# A nanobody against a phage head-tail connector protein

The target is the phage gp6-like head-tail connector protein from Caldilinea sp.

Target sequence: MAAYCTAAEVKAFGRDSTLDDAVLLLLIESVSDLVDRWCRRTFVPASGTRTYDRIDGKTIRLDRELVALTRITTNAGQTFLPASVRLEPRSGPPYLWLTLTGYSDQFLYSGTEVDAVSVEGTWGYKATVPNPIRLATMKWVLTEYNKADVQGFNSIGAAGMSVGMAWASEAAPPMEVQEILALYRRRRIEAAVNGQ

Starting nanobody, numbered sequentially along the chain: QVQLVESGGGLVQAGGSLRLSCAASGRTSSIYVYGWFRQAPGKERESVAAIRSSGGPIHYADSVKGRFTISRDNSKNTVYLQMNSLKPEDTAVYYCAAVASSPSSPYDLRLYWGQGTQVTVSS

Every structure and outcome here comes from computation, with nothing measured at the bench.

## CDR1 and CDR3

Round 1 makes G35V/L109W. The binder's Gly35, in CDR1, grazes target Leu26, while Leu109, in CDR3, lies against target Leu34 and Trp167. After these mutations, the binder is predicted to hold the target far more loosely than the running best, for now the starting design. The variant cannot be placed reliably. Both side chains grow, so crowding is plausible, though either could be responsible.

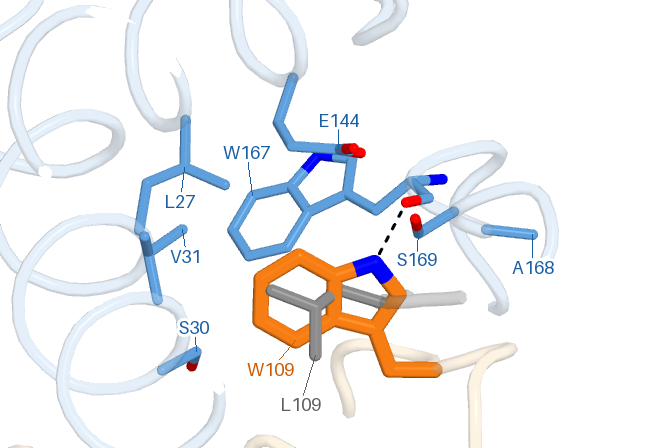
L109W near target Ser30, Glu144 and Trp167, with the old side chain gray, the new one orange and target residues blue. Dashes in these pictures mark polar contacts in a single prediction; a bond that most other predictions lack is treated as absent in the text.

Round 2 makes Y32F/A97S. The binder's Tyr32, in CDR1, rests on target Asp33, Leu34 and Arg37 and hydrogen-bonds to that arginine; Ala97, in CDR3, brushes target Leu26. The modelled interaction gains strength over the running best, and both mutations are carried forward. Phe32 gives up the hydrogen bond but keeps the packing and adds target Ser30. Ser97 stays marginal, and binder Leu109 now reaches target Glu144. The hydroxyl at position 32 looks dispensable, although the credit cannot be divided between the mutations.

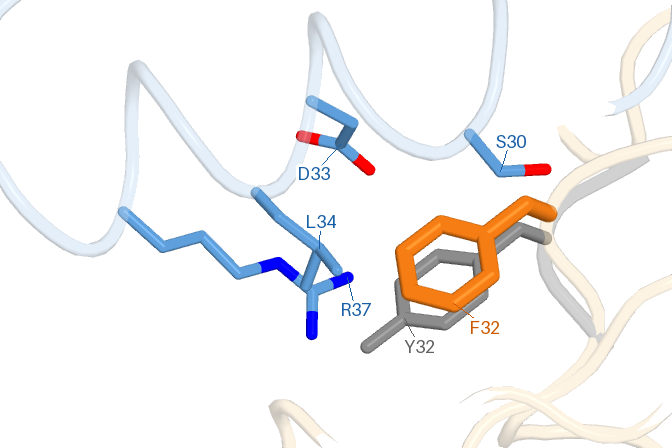
Y32F beside target Ser30, Asp33, Leu34 and Arg37.

Round 3 makes Y107G/D108E in CDR3. The binder's Tyr107 sits among target Leu34, Trp38, Trp140 and Ala171 to Pro173, whereas Asp108 skims the target loop from Trp167 to Glu170. This mutant is expected to bind far less avidly than the running best, and no dependable binding mode emerges. Stripping a ring out of a hydrophobic pocket, and loosening the backbone with glycine, is the likelier cause, but the longer acid may contribute.

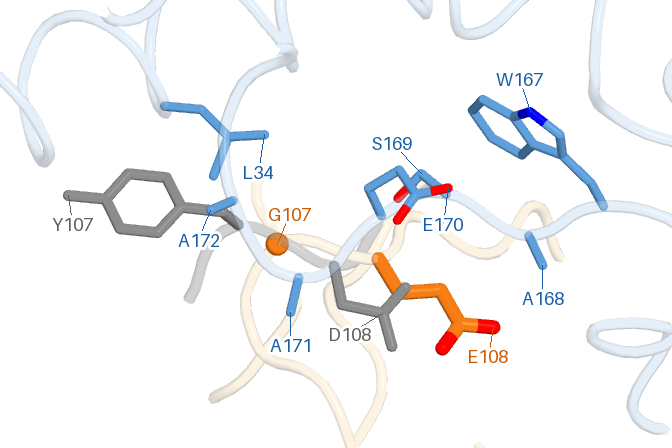
Y107G/D108E with target Leu34 and the stretch from Trp167 to Ala172.

Round 4 makes F32S/Y112N. The binder's Phe32 covers target Ser30, Asp33, Leu34 and Arg37, and Tyr112, in CDR3, touches target Gly164. Should the pair be adopted, the target is predicted to be held about equally tightly, so the running best stays. Ser32 hydrogen-bonds to target Ser30, Asn112 finds no lasting partner, and binder Val33 loses target Leu26. The new bond may offset the lost packing; evidently neither ring is essential in this combination.

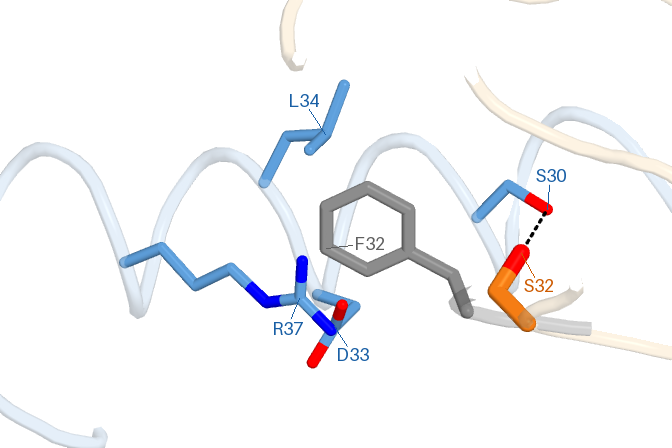
F32S beside target Ser30, Asp33, Leu34 and Arg37.

## The tryptophan pocket and the neighboring helix

Round 5 makes Y107V alone, replacing the binder ring that lies between target Leu34, Trp38, Trp140 and the Ala171 to Pro173 loop. Under this mutation, predicted affinity goes down. Val107 still reaches both tryptophans and Ala172 but loses Leu34, Ala171 and Pro173, and a backbone hydrogen bond from binder Leu4 to target Ser162 does not make up the difference. Valine is hydrophobic but apparently too short to fill the pocket.

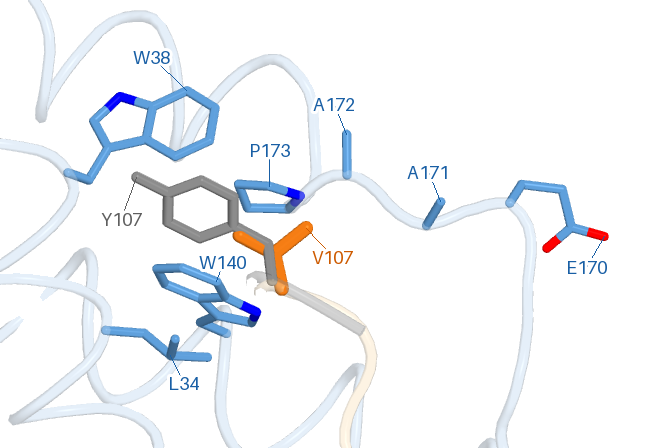
Y107V among target Leu34, Trp38, Trp140 and Pro173.

Round 6 makes H59S/Y107F. The binder's His59, in CDR2, leans on target Leu25, and Tyr107 occupies the tryptophan pocket. The variant's computed affinity seems the same as that of the running best, and it is not kept. Phe107 reproduces the tyrosine's contacts, while Ser59 only just reaches Leu25. Unless the effects cancel, the pocket needs the ring more than the hydroxyl, and the histidine adds little.

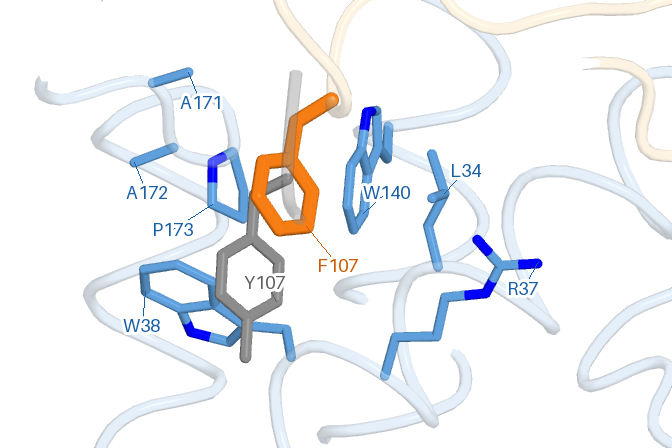
Y107F among target Leu34, Trp38, Trp140 and Pro173.

Round 7 makes V99L, at a CDR3 position that meets Leu26 and Ser30 on the target helix. After this mutation, the binder is predicted to hold on more loosely than the running best. Leu99 keeps both neighbors and adds target Leu27, so the contacts do not explain the loss. Perhaps the compact, β-branched valine suits the space or the loop's shape better.

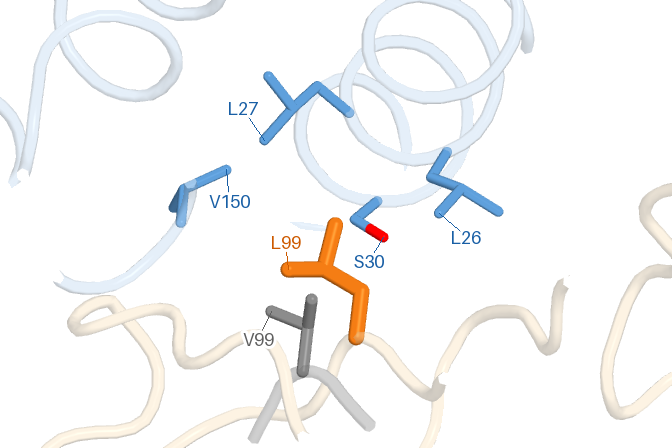
V99L facing target Leu26, Leu27 and Ser30.

## CDR3 around target Trp167

Round 8 makes L111R, where the binder's leucine nestles against target Phe153 and Trp167. The modelled interaction loses much of its strength against the running best, and the variant has no trustworthy placement. Since this mutation stands alone, position 111 is responsible, probably because a long, charged side chain is costly to bury in a nonpolar patch.

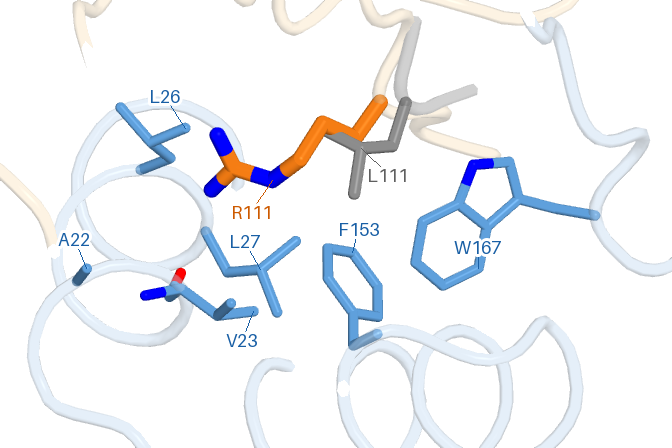
L111R laid onto the earlier design's pose, near target Val23, Phe153 and Trp167.

Round 9 makes L109A/L111E. The binder's Leu109 contacts target Ser30, Leu34 and Glu144 and makes a backbone hydrogen bond with Trp167; Leu111 lies on target Phe153 and Trp167. The mutant should, by prediction, bind far less avidly than the running best. Its position on the target is uncertain. Alanine removes hydrophobic bulk and glutamate brings charge, so either could do the damage, but with round 8 this suggests that position 111 dislikes charge of either sign.

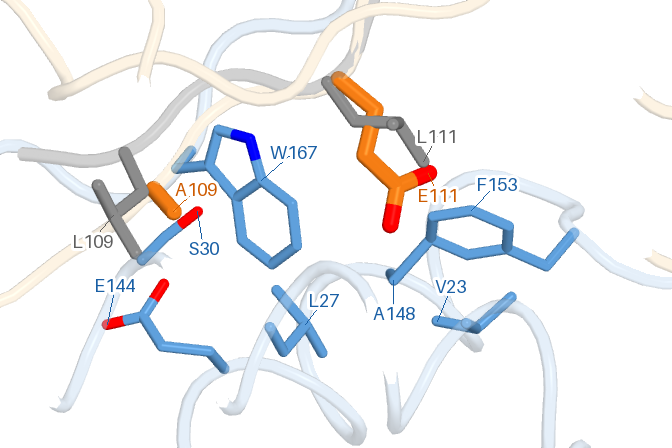
L109A/L111E laid onto the earlier design's pose, near target Ser30, Glu144, Phe153 and Trp167.

Round 10 makes F32L/R110P. The binder's Phe32 spans the target helix from Ser30 to Arg37, and Arg110, in CDR3, rests against target Trp167. Were these adopted, the target would be expected to be held more weakly. The complex is too uncertain to read contacts from. Position 32 accepted serine in round 4, so I suspect the proline, which restricts the backbone between Leu109 and Leu111, though leucine is not cleared.

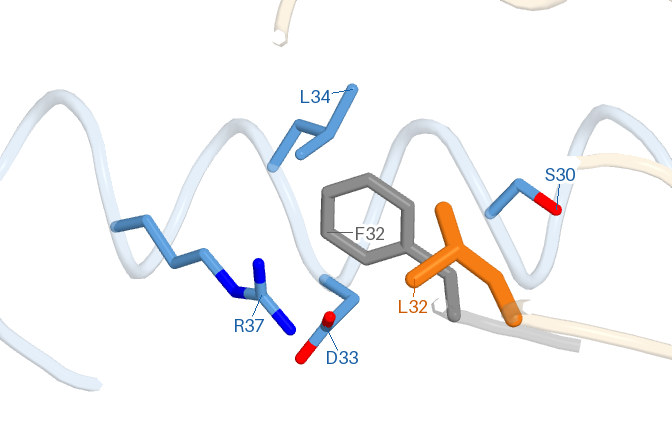
F32L beside target Ser30, Asp33, Leu34 and Arg37.

Round 11 makes F32W/D108L, changing that same CDR1 ring and the binder aspartate at the fringe of target Trp167 to Glu170. Under this pair, computed affinity falls. Trp32 keeps the phenylalanine's neighbors and Leu108 settles against target Glu170 and Ala171, but the binder shifts: its Tyr107 loses target Ala171 and its Leu109 loses target Glu144. Extra bulk at either site may displace the more useful CDR3 contacts.

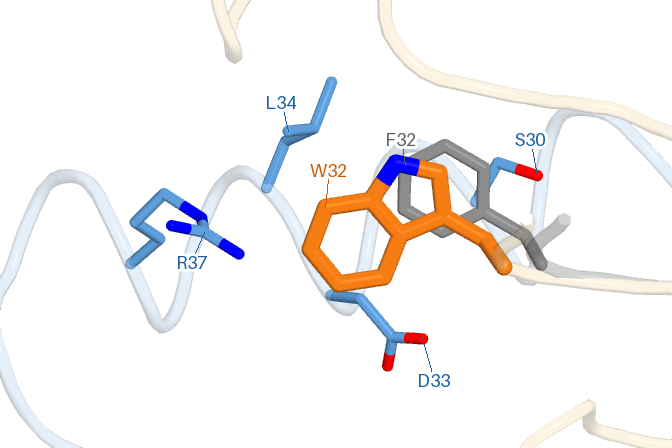
F32W beside target Ser30, Asp33, Leu34 and Arg37.

## CDR2 and the edges of the interface

Round 12 makes R52Y/Y112V. The binder's Arg52, in CDR2, forms a salt bridge with target Glu29 and lies against Met1, hydrogen-bonding to its backbone; Tyr112 touches target Gly164. Seemingly, the variant's predicted affinity is far lower than that of the running best, and no convincing complex forms. Position 112 tolerated asparagine earlier, which points toward the lost positive charge beside an acidic stretch of the target, without excluding the valine.

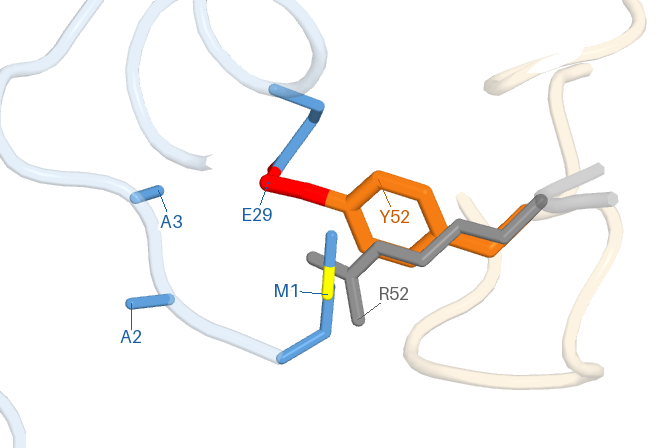
R52Y near target Met1 and Glu29.

Round 13 makes S105N, at a CDR3 serine that hydrogen-bonds to the backbone of target Glu170. After this mutation, the binder is predicted to hold the target more tightly, and it becomes the running best. Asn105 trades the hydrogen bond for packing against target Glu170 and Ala171, and the binder moves to a new pose. The gain belongs to this mutation, but it may arise from that reseating more than from the local contact.

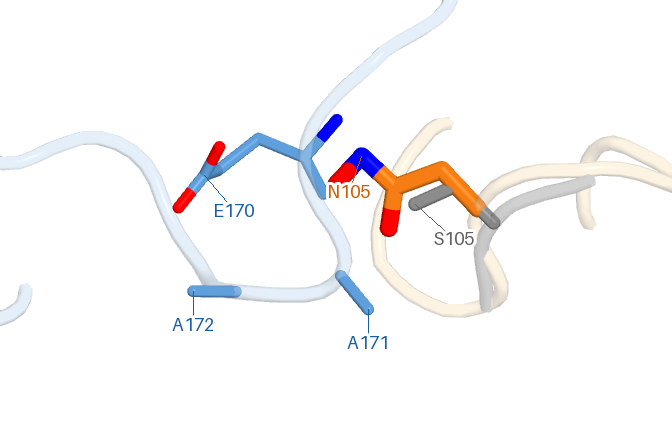
S105N near target Glu170, Ala171 and Ala172, with the old binder laid onto the new pose.

Round 14 makes Y34R/I58N. The binder's Tyr34, in CDR1, has only a glancing contact with target Leu26, and Ile58, in CDR2, lies along target Glu29. The variant's computed interaction loses strength against the running best. Neither new side chain engages the target consistently, and the pose changes. Isoleucine's packing may be missed, or the tyrosine may help support the binder's own loops.

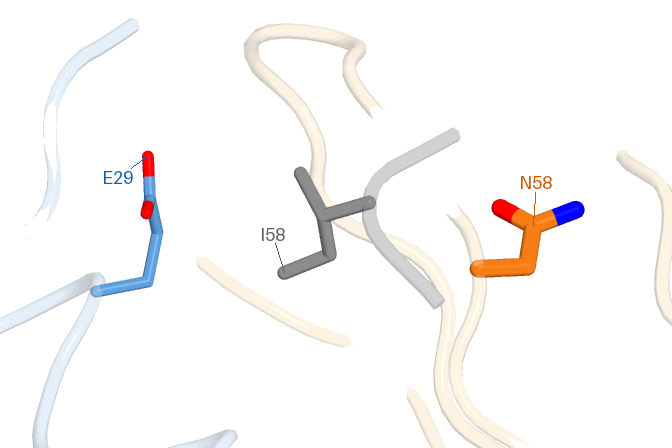
I58N near target Glu29.

## Around target Leu34

Round 15 makes Y107F/L109Y. The binder's Tyr107 fills the tryptophan pocket, while Leu109 contacts target Ser30, Leu34 and Glu144, with a backbone hydrogen bond to the glutamate. This mutant is predicted to bind far less avidly than the running best. In a shifted pose, Tyr109 keeps Leu34 but exchanges Ser30 and Glu144 for target Trp167 and Ala168. Phe107 loses target Ala171 to Pro173, and binder Val99 loses target Leu27 and Ser30, although Leu111 gains target Trp167. Phe107 was tolerated in round 6, so the likelier problem is a ring too large for position 109.

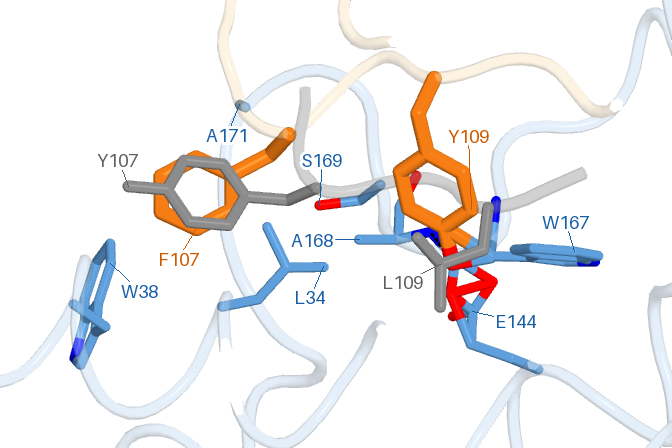
Y107F/L109Y near target Leu34, Trp38, Glu144 and Trp167.

Round 16 makes F32Y/Y107V, altering binder rings that both touch target Leu34, one from the Ser30 to Arg37 helix face and the other from the tryptophan pocket. Should both be adopted, the target is expected to be held far more weakly. No placement is credible. Valine presumably underfills the pocket, as in round 5; the larger loss here could reflect the restored hydroxyl or the Asn105 background.

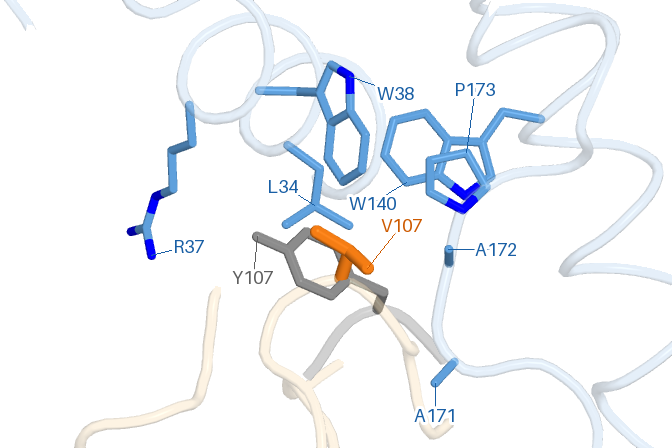
Y107V among target Leu34, Trp38, Trp140 and Pro173.

## The charged rim

Round 17 makes R52K/D108S. The binder's Arg52 pairs with target Glu29 and hydrogen-bonds to the Met1 backbone. Its Asp108 now forms a salt bridge with target Lys147 but also sits near the like-charged Glu144. Under these mutations, predicted affinity goes up, and both are kept. Lys52 switches its salt bridge to target Asp33, while Ser108 hydrogen-bonds to Lys147. Binder Arg45 loses its salt bridge to target Asp20, and Tyr107 loses target Ala171. Relief of repulsion from Glu144 is an appealing explanation, but the lysine could contribute as well.

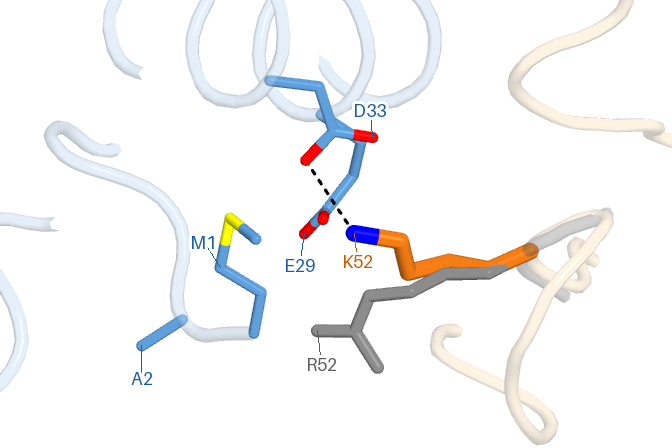
R52K near target Met1, Glu29 and Asp33.

## What the target wants from a binder

The best design overall carries Y32F/R52K/A97S/S105N/D108S. It is predicted to bind far better than the start, with moderate confidence in the modelled interface.

Final sequence: QVQLVESGGGLVQAGGSLRLSCAASGRTSSIFVYGWFRQAPGKERESVAAIKSSGGPIHYADSVKGRFTISRDNSKNTVYLQMNSLKPEDTAVYYCSAVASSPSNPYSLRLYWGQGTQVTVSS

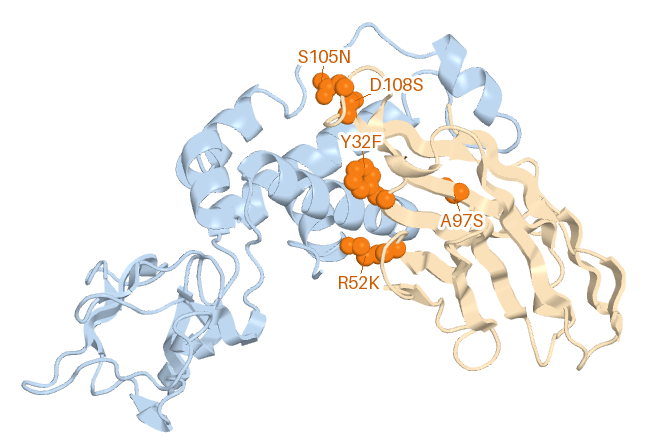
The final complex, with the target pale blue, the binder pale orange and side chains that differ from the start as orange spheres.

The predictions favor a hydrophobic CDR3 core. Binder position 107 needs an aromatic ring, tyrosine or apparently phenylalanine, against target Leu34, Trp38 and Trp140. Leucine is favored at 109, beside target Leu34 and Glu144, though its replacements were only tried in pairs. Leucine also suits 111, which ends up on target Val23, and valine suits 99, over target Leu26, Leu27 and Ser30. Binder Val33, Phe37, Ser47, Ile58 and His59 extend the contact along the same helix.

Around that core, the predictions favor a positive charge at binder position 52 facing target Glu29 or Asp33, asparagine at 105, and a small, neutral hydrogen-bonding residue at 108 near target Lys147. Phenylalanine serves at 32, although a ring is not essential there.

They argue against shrinking 107, enlarging 99 or putting charge at 111 and, less certainly, against rings at 109 or proline at 110. More contact is not automatically better: leucine at 99 touches more of the target and still lowers predicted affinity.